Antibody Fv design against a bacterial HicB-like antitoxin

The target was a bacterial protein containing a HicB-like antitoxin domain, and the sequence used may be just one domain of it. The site was a largely helical stretch, rich in acidic residues with hydrophobic ones among them. Nothing was measured: all structures and all effects on binding were computed.

Target sequence: MEIDFTTQIWKEGKMYVSYAKELDVSSCGKTIKEAKKNLIEAVECFLETAEEMGTLDQILEEAGFMKKRNVWKSPQVISMEKTRIAIPG

Starting Fv: VH: EVQLVESGAEVVKPGASVKMSCKASGYTFTSYNMHWIKQTPGQGLEWIGAIHPRTGFTSYTQKFKVKATLTSDKSSSTAYMQLSSLTSEDSAVYFCARFFKGADEFGLYWGQGTSVTVSS VL: DIVMTQSPASLTVSLGQRATISCRASKSLIGKSEKQIHWYQQRPGQPPKLLIYLVSKLASGVPARFNGSGSGTDFTLNIHPVEEEDAATYYCQHNTGLLLTFGSGTKLEIK

Modelled complex:
Amino acid sequence: MEIDFTTQIWKEGKMYVSYAKELDVSSCGKTIKEAKKNLIEAVECFLETAEEMGTLDQILEEAGFMKKRNVWKSPQVISMEKTRIAIPG
Amino acid sequence: EVQLVESGAEVVKPGASVKMSCKASGYTFTSYNMHWIKQTPGQGLEWIGAIHPRTGFTSYTQKFKVKATLTSDKSSSTAYMQLSSLTSEDSAVYFCARFFKGADEFGLYWGQGTSVTVSS
Amino acid sequence: DIVMTQSPASLTVSLGQRATISCRASKSLIGKSEKQIHWYQQRPGQPPKLLIYLVSKLASGVPARFNGSGSGTDFTLNIHPVEEEDAATYYCQHNTGLLLTFGSGTKLEIK
Repeated sequence: MEIDFTTQIWKEGKMYVSYAKELDVSSCGKTIKEAKKNLIEAVECFLETAEEMGTLDQILEEAGFMKKRNVWKSPQVISMEKTRIAIPG
Repeated sequence: EVQLVESGAEVVKPGASVKMSCKASGYTFTSYNMHWIKQTPGQGLEWIGAIHPRTGFTSYTQKFKVKATLTSDKSSSTAYMQLSSLTSEDSAVYFCARFFKGADEFGLYWGQGTSVTVSS
Repeated sequence: DIVMTQSPASLTVSLGQRATISCRASKSLIGKSEKQIHWYQQRPGQPPKLLIYLVSKLASGVPARFNGSGSGTDFTLNIHPVEEEDAATYYCQHNTGLLLTFGSGTKLEIK
């Protein structure tokens, strides 16, 4: 069974933070590569635990995934943008 | 046969810490979370949290985030729970437990429990 | 978080009669979450033992006189006919996400 998810990475101080958006799971590393690797491990553990507890389907459905036989598809991402506005006042 | 064998009863003073153990056998220790549950007469069963031995990943109920620390040792197939800053409210029986998913059943299988008495 | 409330806290039932134990969720359980209700039996001096899983399925070796049912916020464990060996405390338990919650427990006594 396969699943996809959106990965976001940004820098905080000397560390890179990685985030699996649809699953609300994060990790970090000293390099981008390490942050990605650690995130994948964290997501795998998260999914294994949810399966073990019988709540995997619940979690994925609540996160907007759609089950199609043996494949969980993440919500469609239409756009990602940086938007700038002035703080009122 | 799956077995979870917990460490023996503890009598400790307020303010101290205690560390208890849960030795697992009969399954691949690193493939399943170990859960910890507190039992008191007034509050029944309360889930404390869980640790995944392969990764060290822990999760805790908010109430126990500061009180409890879960660790494990893969080489001995043993999970540990340490309770800190003990008060009389921490006097309880503490269980380790593991989820099993088989052909005919799904649920927790429990150790025998560790009794902790906090006495002034 | 979901709180599971059991009633009654204690129950005394004559041998051969029906015992009914209720478990109420603080929020309506929907979809697959509704199926994550489990029941445990704890005899004095023993750890809890799985009795019923996924609302209504009997664990291995559990006699047919135990019956689980329910949906939404209201879940029920029935024991009929009650036998001497059923004297125990019963707990409902719910899984949500990676969290476990237990009911407050119901002590069953046989007279």

Antibody residues carry H: for the heavy chain or L: for the light chain, and target residues have no prefix. Numbering is sequential along each chain, not by an antibody scheme. At the start, CDR-H2 lay against A42, C45 and E48, CDR-H1 against T49 and E52, and CDR-H3 along E51 to G54. CDR-L3 surrounded M53, and CDR-L1 reached D57 and Q58. Each candidate was made from, and compared with, the best design so far, called the working design.

Candidate 1. Under H:Y32N, H:F106Y, L:G97S and L:L99T, predicted binding was preserved. H:N32 gave up most of the tyrosine's packing on E52. In CDR-H3, H:Y106 traded packing on M53 and G54 for packing on E52 and a hydrogen bond to its backbone. L:S97 kept the backbone hydrogen bond to T55, and L:T99, like the leucine, only grazed M53. Gains and losses may have cancelled, and the starting design was retained.

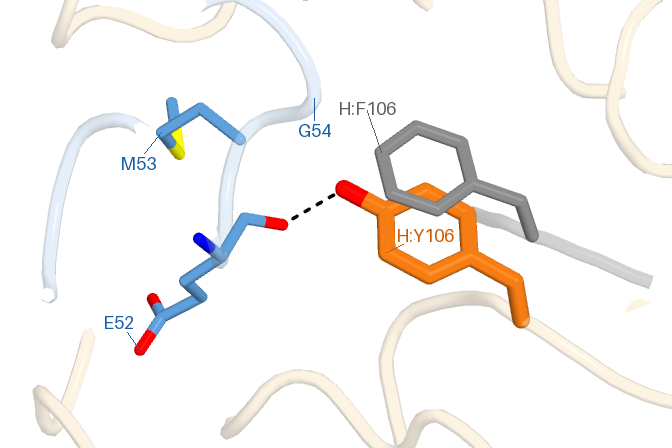
H:F106Y beside E52, M53 and G54, with the old side chain gray, the new one orange and target residues blue, as in all close-ups. These views use one predicted model apiece and draw its polar contacts as dashes; the discussion ignores those that don't recur across predictions.

Candidate 2. The predicted effect of H:Y32N, H:H52N, H:R54A and L:K32R on binding was a large reduction. The complex could not be modelled reliably. Previously, H:Y32 had rested on E52 and H:H52 on C45, while H:R54 and L:K32 formed salt bridges with E48 and D57. Removing an arginine from this acidic surface was a plausible cost, but no mutation could be singled out. The set was discarded.

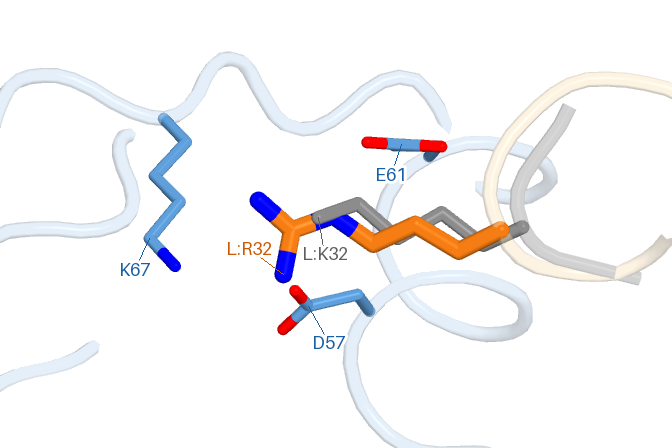
L:K32R with D57, E61 and K67, the variant overlaid on the earlier design's pose.

Candidate 3. With L:G97L, the Fv was predicted to bind more weakly than the working design. This CDR-L3 glycine had hydrogen-bonded to T55 through its backbone, which leucine could in principle also do. The variant had no dependable placement on the target, so its contacts offered no explanation. Glycine stayed.

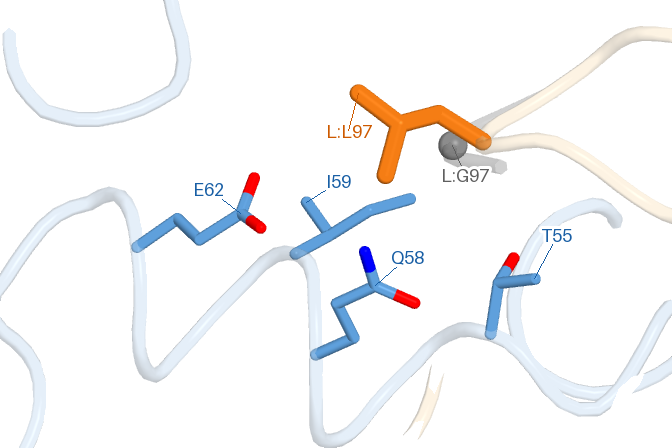
L:G97L with T55, Q58, I59 and E62.

Candidate 4. In the H:T55A variant, predicted recognition of the target was better. The CDR-H2 threonine had packed against C45, whereas alanine lay against E41. H:R54 gained contact with C45, H:F57 with F46 and L:L98 with I59, while H:Y32 loosened from E52, H:F106 from G54 and L:S33 from Q58. The smaller side chain probably let the loop settle closer to the helix. This became the working design.

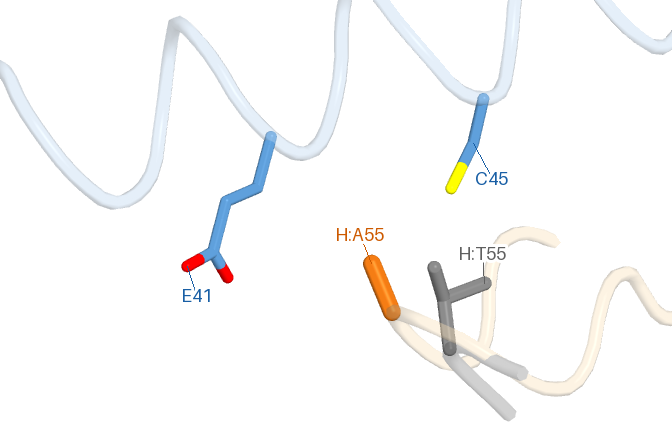
H:T55A with E41 and C45.

Candidate 5. Upon L:N95L, the complex was expected to form less readily. The CDR-L3 asparagine had hydrogen-bonded to the M53 backbone. Leucine could only pack against that residue, and L:Q36 also lost its packing on G54. Hydrophobic contact apparently did not compensate for leaving a backbone group without its polar partner. Asparagine was retained.

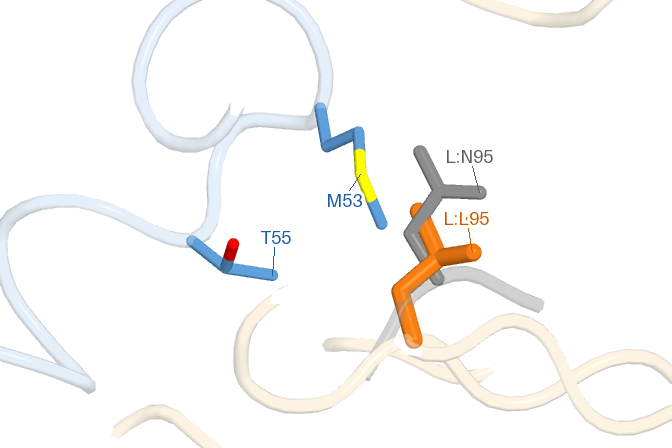
L:N95L with M53 and T55.

Candidate 6. Under H:N33D, L:N95S, L:L99K and L:L100D, predicted binding was severely impaired, and no trustworthy complex emerged. H:N33 had hydrogen-bonded to T49 and E52, L:N95 had bonded to the M53 backbone, and L:L100 had packed on M53; L:L99 had no stable contact. Placing one carboxylate beside E52 and another against methionine was likely unfavorable, though the mutations were not separated. None was kept.

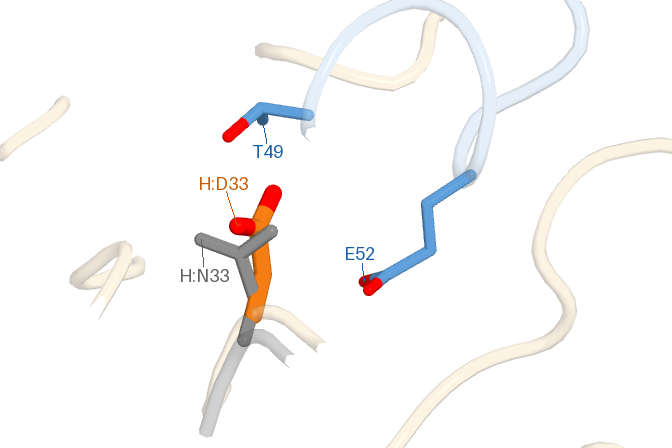
H:N33D with T49 and E52, the variant overlaid on the earlier design's pose.

Candidate 7. The computed effect of L:L99H on binding was neutral. Leucine had made no consistent contact with the target, and histidine merely brushed M53. This CDR-L3 position seemed to contribute little directly, and the working design was unchanged.

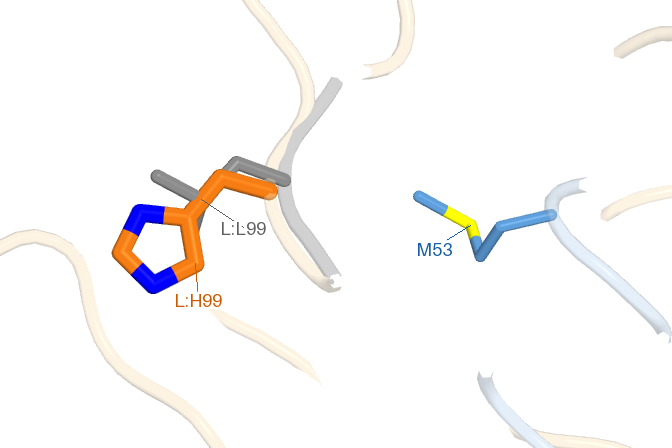
L:L99H with M53.

Candidate 8. With H:F57N, the Fv was predicted to bind more strongly. The CDR-H2 phenylalanine had packed on C45 and F46. Asparagine instead hydrogen-bonded to the A42 backbone, and H:R54 gained a salt bridge with E41. A compact, neutral amide may have suited the approach to this helix better than a bulky ring. The mutation was carried forward.

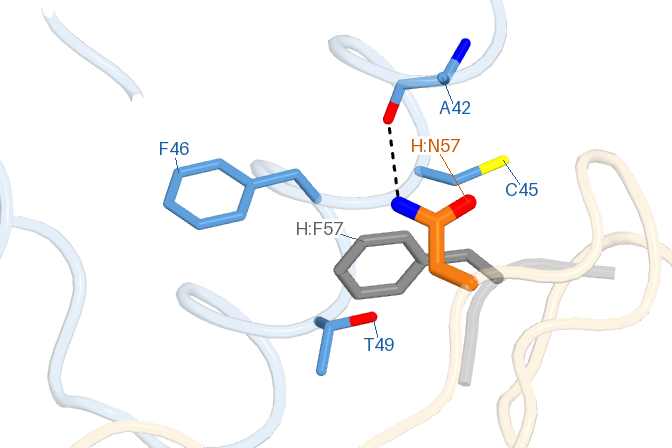
H:F57N with A42, C45, F46 and T49.

Candidate 9. In the variant carrying H:R54Q, H:F99H, L:N95E and L:L98Y, predicted recognition was far poorer, with no credible binding geometry. Glutamine could not reproduce the salt bridges from H:R54 to E41 and E48, and glutamate put a negative charge where L:N95 met the M53 backbone. H:F99 had packed on E52, and L:L98 on F46, T49, A50 and I59, a patch that tyrosine might have overfilled. The blame could not be apportioned, and the set was dropped.

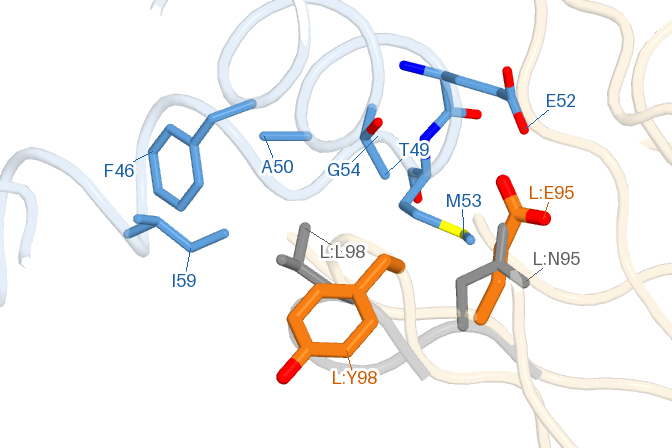
L:L98Y and L:N95E with F46, T49, A50, E52, M53, G54 and I59, the variant overlaid on the earlier design's pose.

Candidate 10. Upon H:Y32L, H:A55F, H:N57D and L:N95E, the complex was predicted to form much less readily, and its arrangement was uncertain. H:Y32 had only skimmed E52, but H:A55 had nestled against E41, A42 and C45, where a ring would probably be crowded. H:N57 and L:N95 had bonded to the backbones of A42 and M53, and their acidic replacements lacked the amide's hydrogen-bond donor. Any of these could have contributed, and none was adopted.

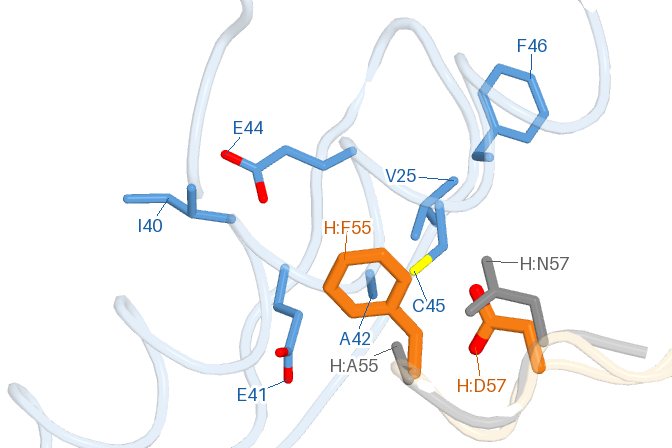
H:A55F and H:N57D with V25, I40, E41, A42, E44, C45 and F46, the variant overlaid on the earlier design's pose.

Candidate 11. Under H:Y32D, predicted binding was preserved. The CDR-H1 tyrosine's faint contact with E52 disappeared, as did the H:N33 backbone hydrogen bond to E52, while L:Q36 gained packing on M53. The added charge was probably tolerated because aspartate stayed clear of the target. Tyrosine remained in the working design.

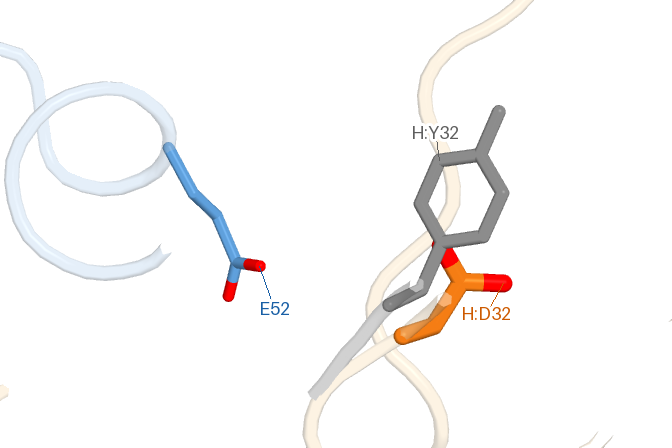
H:Y32D with E52.

Candidate 12. The predicted effect of H:N57Q on binding was a large reduction. Glutamine packed on A42 without making asparagine's hydrogen bond to its backbone. H:R54 lost its salt bridge with E41 and H:A55 came away from A42 and C45, although L:Q36 gained a hydrogen bond to the G54 backbone. The extra methylene seemed to misplace the amide and unsettle CDR-H2. The mutation was rejected.

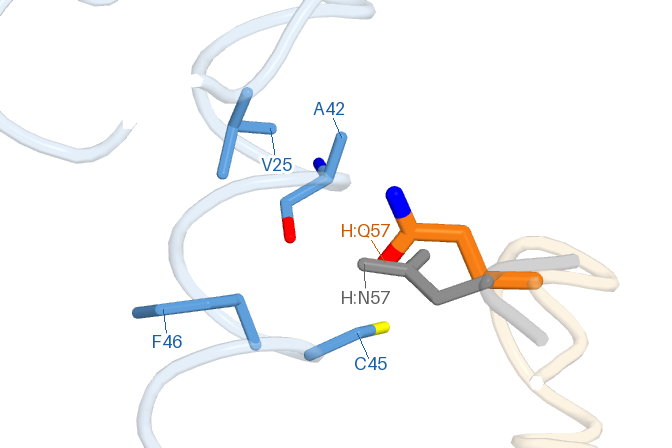
H:N57Q with V25, A42, C45 and F46.

Candidate 13. With H:N57D, the Fv was expected to bind far more weakly. No reliable complex was obtained. Aspartate matches asparagine in size, but cannot donate a hydrogen bond to the A42 backbone and is likely repelled by an acidic helix. This mutation alone could have accounted for the result of candidate 10. Asparagine stayed.

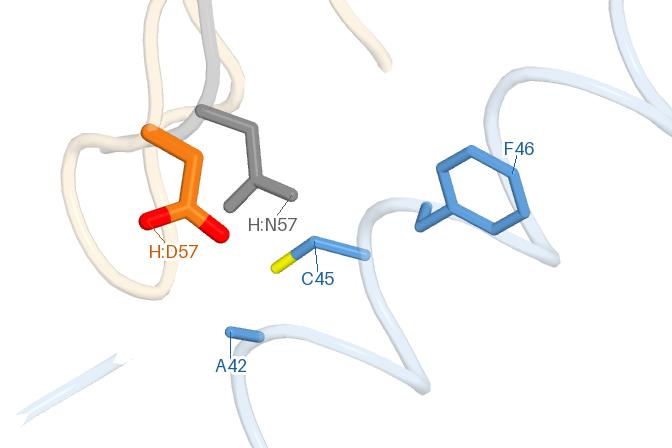
H:N57D with A42, C45 and F46.

Candidate 14. In the H:N33I variant, predicted recognition was much poorer. Isoleucine packed on T49, E52 and M53, but this CDR-H1 position lost all its hydrogen bonds to T49 and E52. H:H35 also lost its bond to E52, while L:T96 and the L:G97 backbone gained bonds to Q58. A branched, nonpolar side chain probably left polar groups here unsatisfied. It was not kept.

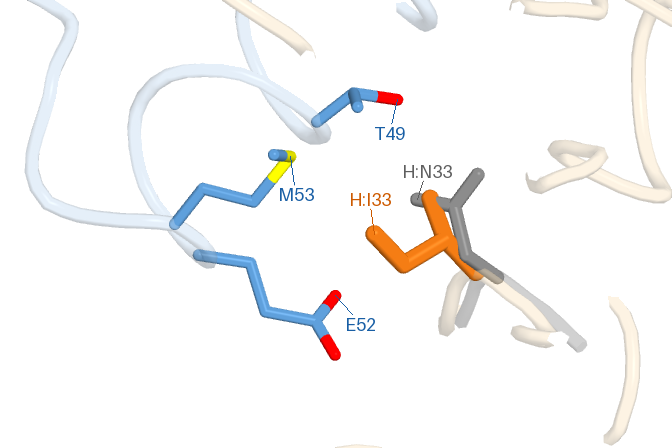
H:N33I with T49, E52 and M53.

Candidate 15. Upon H:K101R, the complex was predicted to form about as readily as before. The CDR-H3 lysine had formed a salt bridge with E51, whereas arginine packed on E52. That particular bridge appeared dispensable, at least with the positive charge preserved. Lysine was retained.

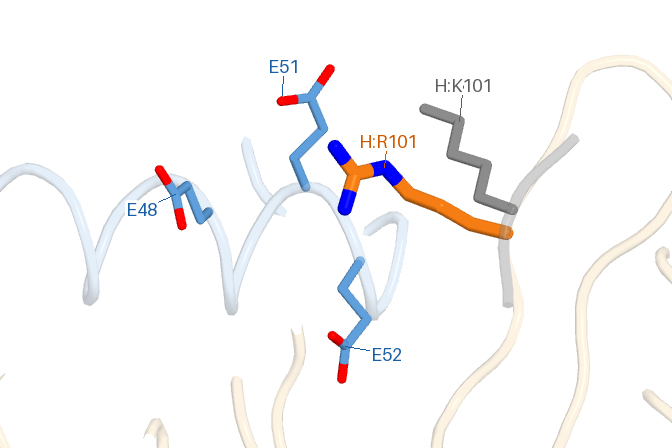
H:K101R with E48, E51 and E52.

Candidate 16. Under H:N33S, predicted binding was improved. Serine kept the hydrogen bond and packing with T49 and the backbone bond to E52, but gave up asparagine's side-chain contacts with E52. H:Y32 and H:F106 gained packing on E52, and L:T96 bonded to Q58. The bonds from H:H35 to E52 and from H:N57 to A42 were lost, so neither seemed indispensable. Unlike isoleucine, serine probably made room for its neighbors while still satisfying T49. This became the working design.

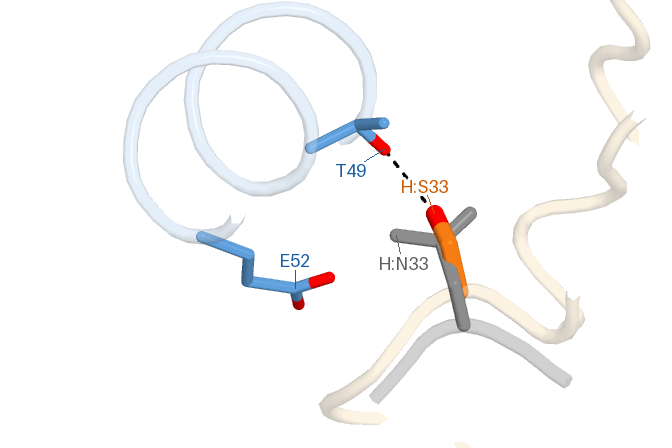
H:N33S with T49 and E52.

Candidate 17. The computed effect of H:A55L on binding was a large reduction. Leucine touched E41, A42 and C45 just as alanine had, and H:R54 lost its packing on E41. That small change hardly explained the drop, but together with the threonine result it suggested a space suited only to a small side chain. Alanine stayed.

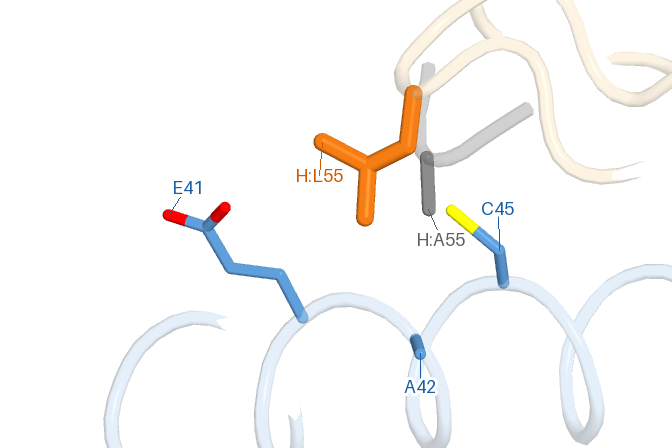
H:A55L with E41, A42 and C45.

Candidate 18. With H:F106W, L:S33N, L:G97L and L:L98I, the Fv was predicted to bind more strongly. H:W106 kept packing on E52, exchanged M53 for G54 and hydrogen-bonded to the E52 backbone, presumably through its indole NH. In CDR-L1, L:N33 turned a glancing contact with Q58 into a hydrogen bond. L:L97 retained the backbone bonds to T55 and Q58 and added packing on Q58 and I59, while L:I98 added M53 to its contacts with F46, T49, A50 and I59. L:G97L alone had lowered predicted binding in candidate 3, so its effect may have depended on context, or the other mutations may have outweighed it. All four were kept, with no individual credit assignable.

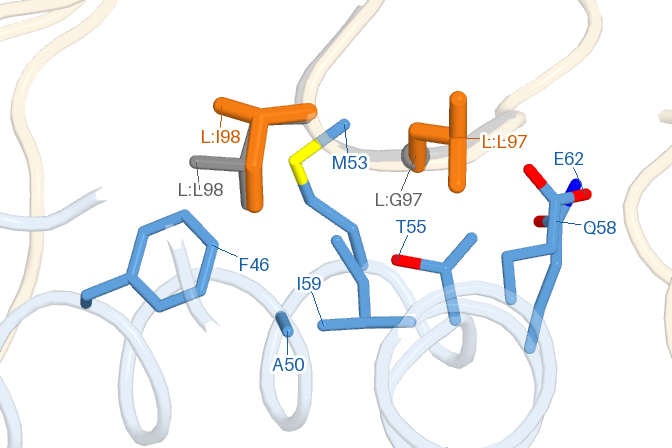
L:L98I and L:G97L with F46, A50, M53, T55, Q58, I59 and E62.

Candidate 18 was the best design overall, predicted to bind far better than the start and with a confidently modelled interface. It carried H:N33S, H:T55A, H:F57N, H:F106W, L:S33N, L:G97L and L:L98I.

Final Fv: VH: EVQLVESGAEVVKPGASVKMSCKASGYTFTSYSMHWIKQTPGQGLEWIGAIHPRAGNTSYTQKFKVKATLTSDKSSSTAYMQLSSLTSEDSAVYFCARFFKGADEWGLYWGQGTSVTVSS VL: DIVMTQSPASLTVSLGQRATISCRASKSLIGKNEKQIHWYQQRPGQPPKLLIYLVSKLASGVPARFNGSGSGTDFTLNIHPVEEEDAATYYCQHNTLILLTFGSGTKLEIK

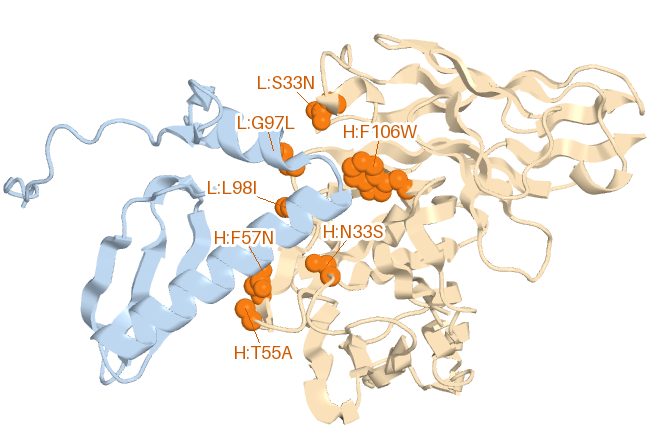
The whole final complex, with the target pale blue, the Fv pale orange and side chains that differ from the start as orange spheres.

For this target, the predictions favored compact heavy-chain residues against the helix: alanine at H:55 facing E41, A42 and C45, asparagine at H:57, and serine at H:33 bonding to T49. Near M53, they favored an amide at L:95 able to bond to the backbone. The best design also paired H:R54 with E41 and E48 and L:K32 with D57, although neither position was varied alone.

Larger nonpolar side chains fitted further along the site, with aromatics at H:99 and H:106 over E52 to G54, and aliphatics at L:98 and L:100 around M53 and the F46, A50 and I59 patch. Leucine at L:97 and asparagine at L:33, both meeting Q58, were supported only as part of a combination. H:32, H:101 and L:99 tolerated the substitutions tested singly. The predictions argued against bulk at H:55, a longer amide or a negative charge at H:57, and nonpolar replacements for the hydrogen-bonding side chains at H:33 and L:95.